Side-chain swaps in a nanobody against a tail fiber protein

The target is a tail fiber protein from Thetidibacter halocola, possibly a single domain of it: MESYTGTIWLFGGNFCPVGTLPADGRTIAIQEYTALFSLFGTVYGGDGRTNFNLPNIPGPVDGTRYCVNFLGQYPSRS

The starting binder is a 122-residue nanobody: DVQLVESGGGSVQAGGSLRLSCAASGRTSSINEYAWFRQAPGKEREFVVAIRLFDGMASYADSVKGRFTISVDNAKDTVYLQMNSLKPEDTAVYYCAAIRVLISSGKVIYYWGLGTQVTVSS

Co-folded model of the target and the binder:
């Protein structure tokens, strides 16, 4: 089982693994990341019509970053 | 509300091994990751390894990859760092950290241990 969509975790590299995006406050398209938008909305900004923002979470030390999972299991198990 | 106590530090000769432990107590159910950091005298704190509790995936700093292994005993809320093939460059105070990510605000709360000294001689 892969990680749930929308989870955020620390990574010790200069890149985020496949299936994740850097939590660097970037603006991304709703139509490309619809599952992520359904979880975040515009909590971190964006127009909520065509785009929304990721959180801006710096790593605790140089050479680290936080990554947002946009693939994997959607948190809908009931 | 989360407290971390490291143990297992000490002195070894180059090429030796040590196993660090980090016992977590308090409100541990909210923790997303555990990590180890280290700080040598006169240097800034640096990343060693982090492990995601959901699936156990770990990411290692390049300087320790292949030599260090992180693991978690969820029943005991204890994190381990197995350090093999130790080098003098690994000499540092090692800190355990617990990481809670607040999705609603995009903020991170860090809980730090007091650290345990590791000295690698020769």

The site combines the target's strand residues G6 to F11 and Y66 with loops carrying S3, Y4, Y44, I57, P60 and V61. The binder's CDR1 and CDR2 meet the stretch from S3 to G12, while CDR3 covers I8, Y44 and Y66, and the framework reaches P60 and V61. Numbering runs sequentially along each chain, without an antibody scheme.

All structures and binding effects here come from prediction rather than experiment. Each variant is built on the incumbent, the best design so far, and compared with it.

1. V101I with Y110E is likely a setback. In CDR3, isoleucine packs on target I8 as valine does. Glutamate keeps the hydrogen bond to target Y66 but gives up the tyrosine's packing against that ring. Binder S59 also loses its hydrogen bond to the backbone of target G12. The incumbent stays.

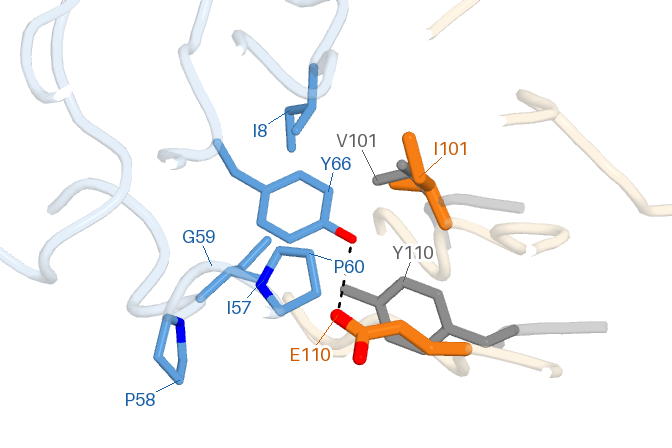
Y110E and V101I near target I8, P60 and Y66, with old side chains gray, new ones orange and target residues blue. In every panel, a dashed line is a polar contact in that particular model; the text goes by what most predictions agree on, which may be fewer bonds.

2. For E33Q with I103Y, the prediction is greatly enhanced binding. In CDR1, glutamine keeps the packing on target W9 and L10 and the hydrogen bond to the L10 backbone, while shedding a charge that may be costly among nonpolar groups. In CDR3, tyrosine retains the packing on target I8 and the backbone hydrogen bond to Y44, and adds a hydrogen bond to the I8 backbone. Either swap could drive the gain, and both enter the incumbent.

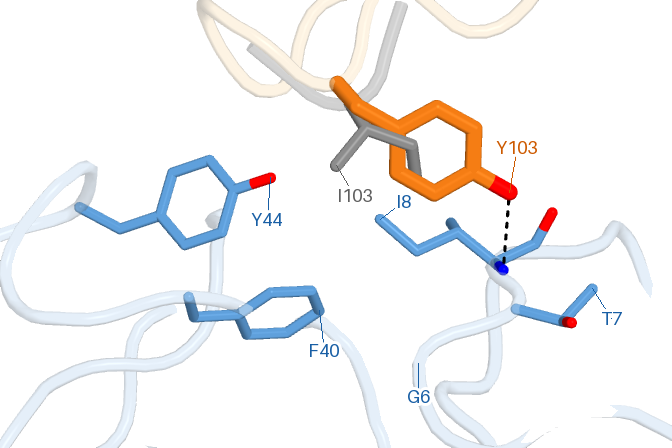
I103Y beside target T7, I8 and Y44.

3. With Q33D and G106L, the binder is expected to bind far less strongly. Aspartate, apparently too short, only grazes target W9 and L10 and loses the hydrogen bond. In CDR3, leucine packs on target I8, F40, Y44, P55 and I57, where glycine makes little contact. However, binder Y103 loses its backbone bond to Y44, suggesting that the bulk displaces the loop. Both swaps are dropped.

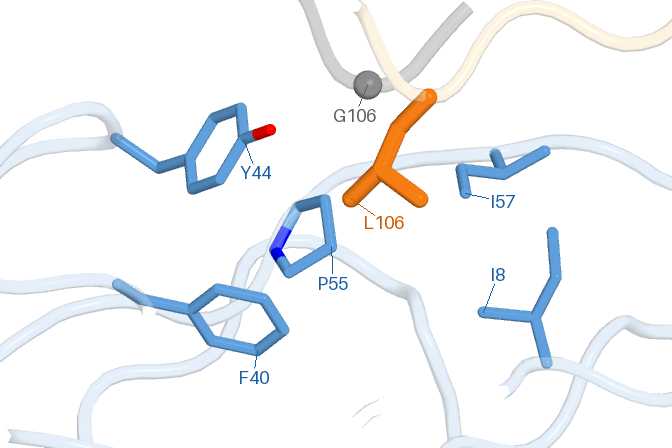
G106L among target I8, F40, Y44, P55 and I57.

4. Consider S59R, Y103F, G106N and Y110S. Predicted affinity falls sharply, and no reliable pose emerges. The swaps remove the hydroxyl at binder 103, the ring that packs on target P60, and the small CDR2 serine beside target F11. Blame cannot be apportioned, and the incumbent stands.

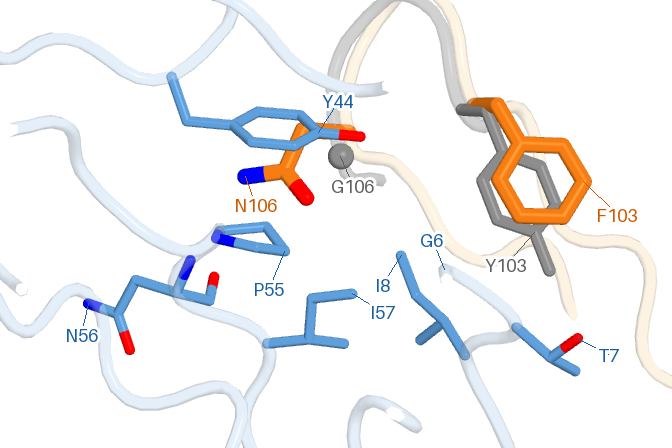
Y103F and G106N laid onto the earlier pose, near target I8, Y44 and I57.

5. Q33F with F54M is likely a large setback, without a trustworthy pose. Phenylalanine cannot supply glutamine's hydrogen bond to target L10, and methionine replaces the CDR2 ring resting on target S3 and Y4. Neither is kept.

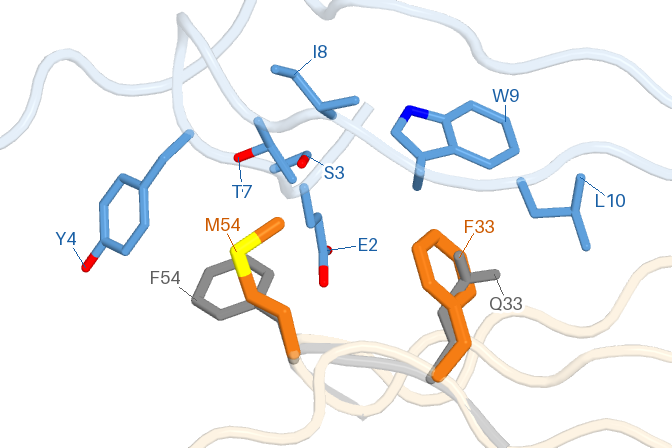
Q33F and F54M laid onto the earlier pose, near target Y4, W9 and L10.

6. For F54G, S59P, G106S and Y110F, the predicted call is much reduced binding. Glycine gives up the packing on target S3 and Y4, while proline and phenylalanine lose the hydrogen bonds to target G12 and Y66, respectively. Serine gains one to target Y44, but binder Y103 loses its own, and binder I99 leaves target L10 and Y66. The incumbent stays.

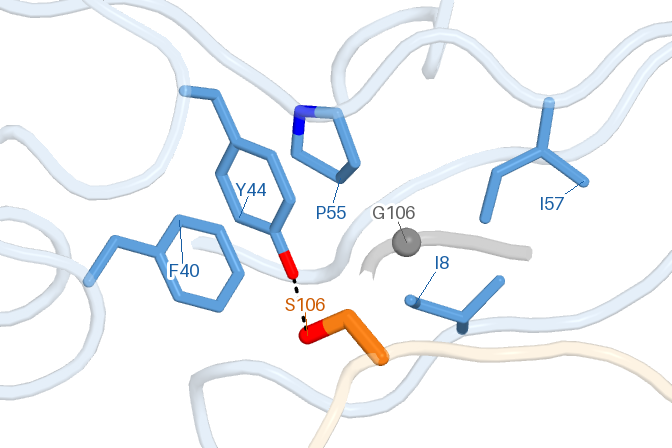
G106S near target I8, Y44 and P55.

7. Given R52E and Y103G, the binder is predicted to bind much more weakly, and its placement is uncertain. One swap reverses a CDR2 charge beside target W9. The other removes the ring covering target I8 and probably loosens CDR3. Both are discarded.

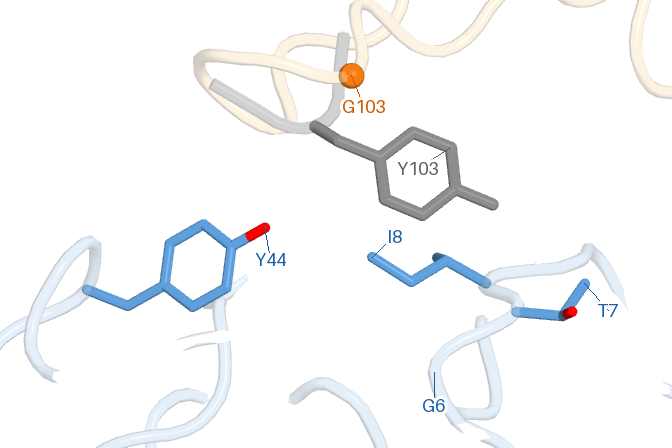
Y103G laid onto the earlier pose, near target I8 and Y44.

8. Take A50F, S59T, I99V and S104F. Computed affinity is greatly lowered, with no dependable pose. Rings replace small binder residues near target L10 and V43 and may not fit. Threonine adds a branch beside target F11, and valine shortens the side chain packing on L10 and Y66. None is carried forward.

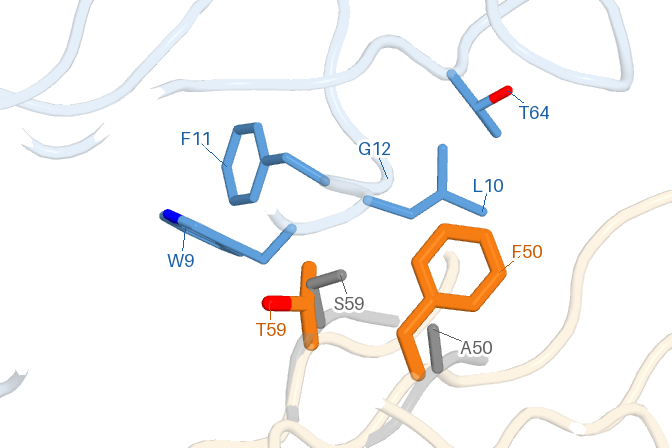
A50F and S59T near target W9, L10, F11 and G12.

9. Q33A with F54M is likely a major setback, and the pose is unresolved. Alanine, like phenylalanine, lacks the amide that bonds to target L10. That shared loss is a plausible cause, but F54M accompanies both and could also be responsible. The incumbent holds.

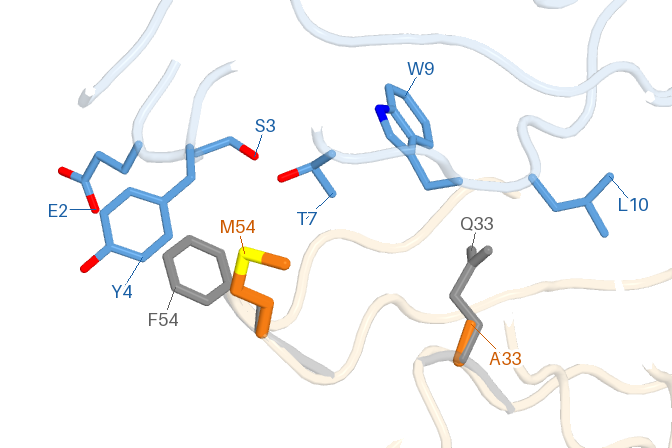
F54M and Q33A laid onto the earlier pose, near target Y4, W9 and L10.

10. For S104W with S105T, the forecast is reduced binding. These CDR3 positions only brush the target around V43 and Y44, before and after, so the larger side chains find little to pack against. The contacts do not explain the decline, and both serines stay.

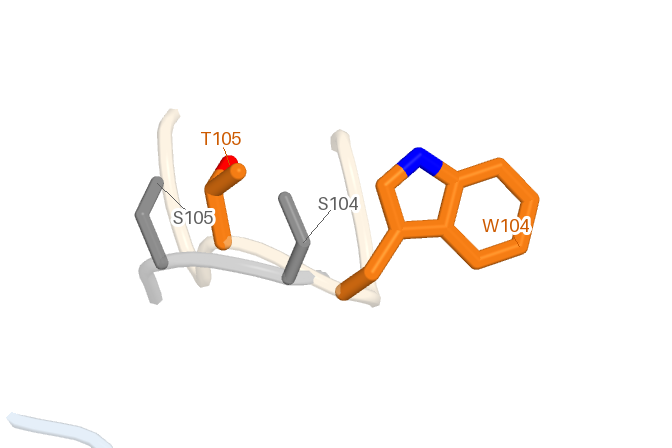
S104W and S105T, with no target residue close enough to draw.

11. With D55K and G106F, the binder is expected to bind less strongly. In CDR2, lysine reaches target E2, and in CDR3, phenylalanine packs on target I8 and F40. Yet binder Y103 again loses its backbone bond to Y44, as it does with leucine or serine at 106. Glycine may be what lets this loop sit properly. Both swaps are dropped.

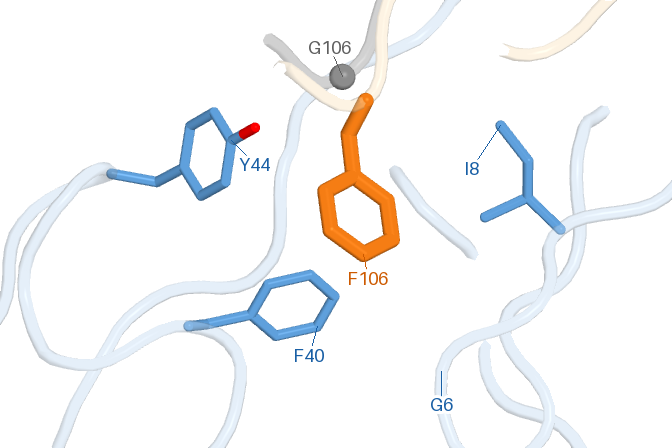
G106F near target I8, F40 and Y44, with the old binder laid onto the new pose.

12. Consider V108K with Y110I. Modelled affinity drops steeply, and the pose shifts. Lysine makes no lasting contact where valine packs on target I57 and Y66, probably because a long, charged chain suits that nonpolar patch poorly. Isoleucine still meets target P60 but cannot hydrogen bond to Y66. The incumbent remains.

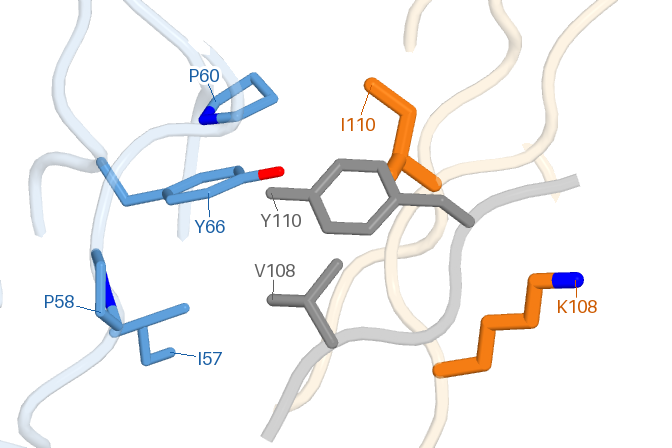
Y110I and V108K near target I57, P60 and Y66.

13. N32S with M57I is likely an improvement. In CDR1, serine grazes target W9, where asparagine has no stable contact. In CDR2, isoleucine gives up methionine's packing on W9, and binder I99 also leaves target Y66. These contacts do not account for the gain. Both swaps join the incumbent.

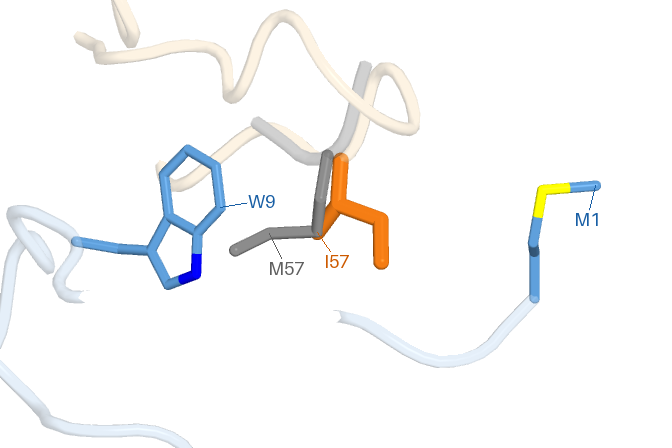
M57I near target M1 and W9.

14. For R52Q with F54I, the prediction is weaker binding. Glutamine still packs on target W9 but loses arginine's hydrogen bond to S3. Isoleucine touches only target Y4, whereas phenylalanine also spans E2, S3 and W9, so lost coverage may contribute. The incumbent is unchanged.

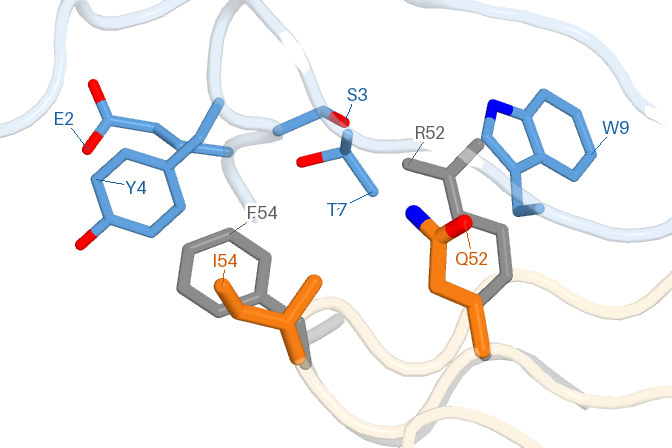
F54I and R52Q near target S3, Y4 and W9.

15. With R52Q, V101I, V108A and Y110E, the binder is predicted to bind more strongly. Glutamine again loses the bond to target S3. Alanine releases target I57 but keeps Y66, and glutamate keeps the hydrogen bond to Y66. Binder I99 and I101 now pack on that ring, and framework W112 reaches target P60. Smaller residues at 108 and 110 may let their neighbors close in. All but V108A appear in earlier losing variants, so context seems to matter, though no swap is isolated. This becomes the incumbent.

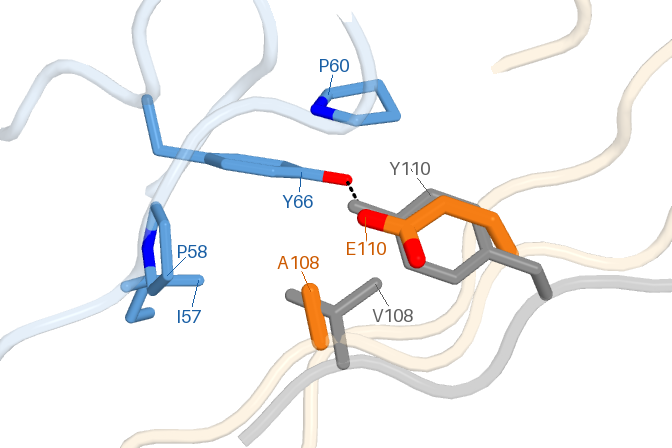
Y110E and V108A near target I57, P60 and Y66.

16. Consider Q52R, Y103I, A108V and E110Y, which all restore starting residues. Predicted affinity is greatly lowered. Contacts with target S3, G12 and I57 return, but the hydrogen bond from binder 103 to the I8 backbone disappears. Binder I99 leaves target Y66, and the framework loses some packing on P60 and V61. The size of the loss fits an important role for binder Y103, without proving it. The incumbent stays.

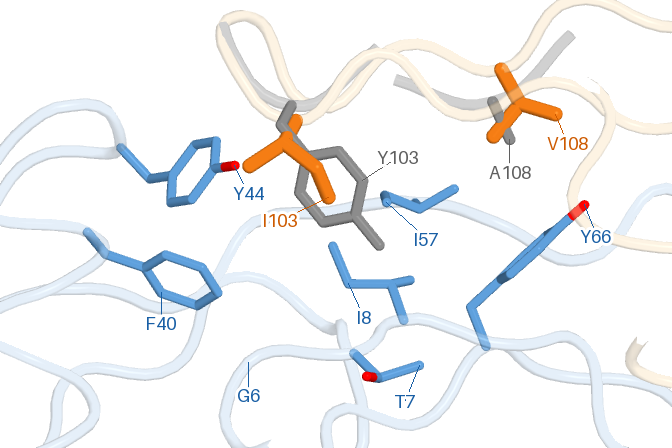
Y103I and A108V near target I8, Y44, I57 and Y66.

The best design is variant 15, carrying N32S, E33Q, R52Q, M57I, V101I, I103Y, V108A and Y110E. It has a confidently modelled interface and is predicted to bind far better than the start: DVQLVESGGGSVQAGGSLRLSCAASGRTSSISQYAWFRQAPGKEREFVVAIQLFDGIASYADSVKGRFTISVDNAKDTVYLQMNSLKPEDTAVYYCAAIRILYSSGKAIEYWGLGTQVTVSS

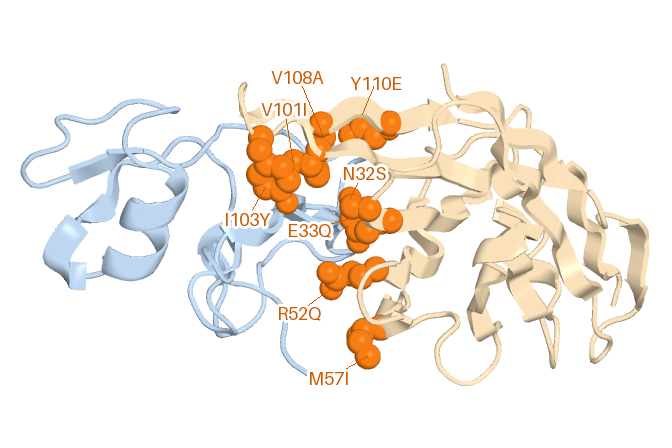
The final complex, with the target pale blue, the binder pale orange and side chains differing from the start as orange spheres.

The predictions favor a binder that packs on the target's I8 to L10 strand while hydrogen bonding to its backbone. Glutamine at binder 33 and tyrosine at 103 do both. Around target Y66, they favor aliphatic residues at binder 99 and 101, a small nonpolar one at 108, and a hydrogen-bonding partner at 110. Binder F54 covers target Y4, S59 meets F11, and framework F37, R45 and W112 cover the P60 and V61 loop.

The predictions disfavor variants that replace binder G106, remove the amide at 33 or the hydroxyl-bearing ring at 103, put lysine at 108, or enlarge 104 and 105. Because every swap comes with others, these preferences remain inferences from combinations.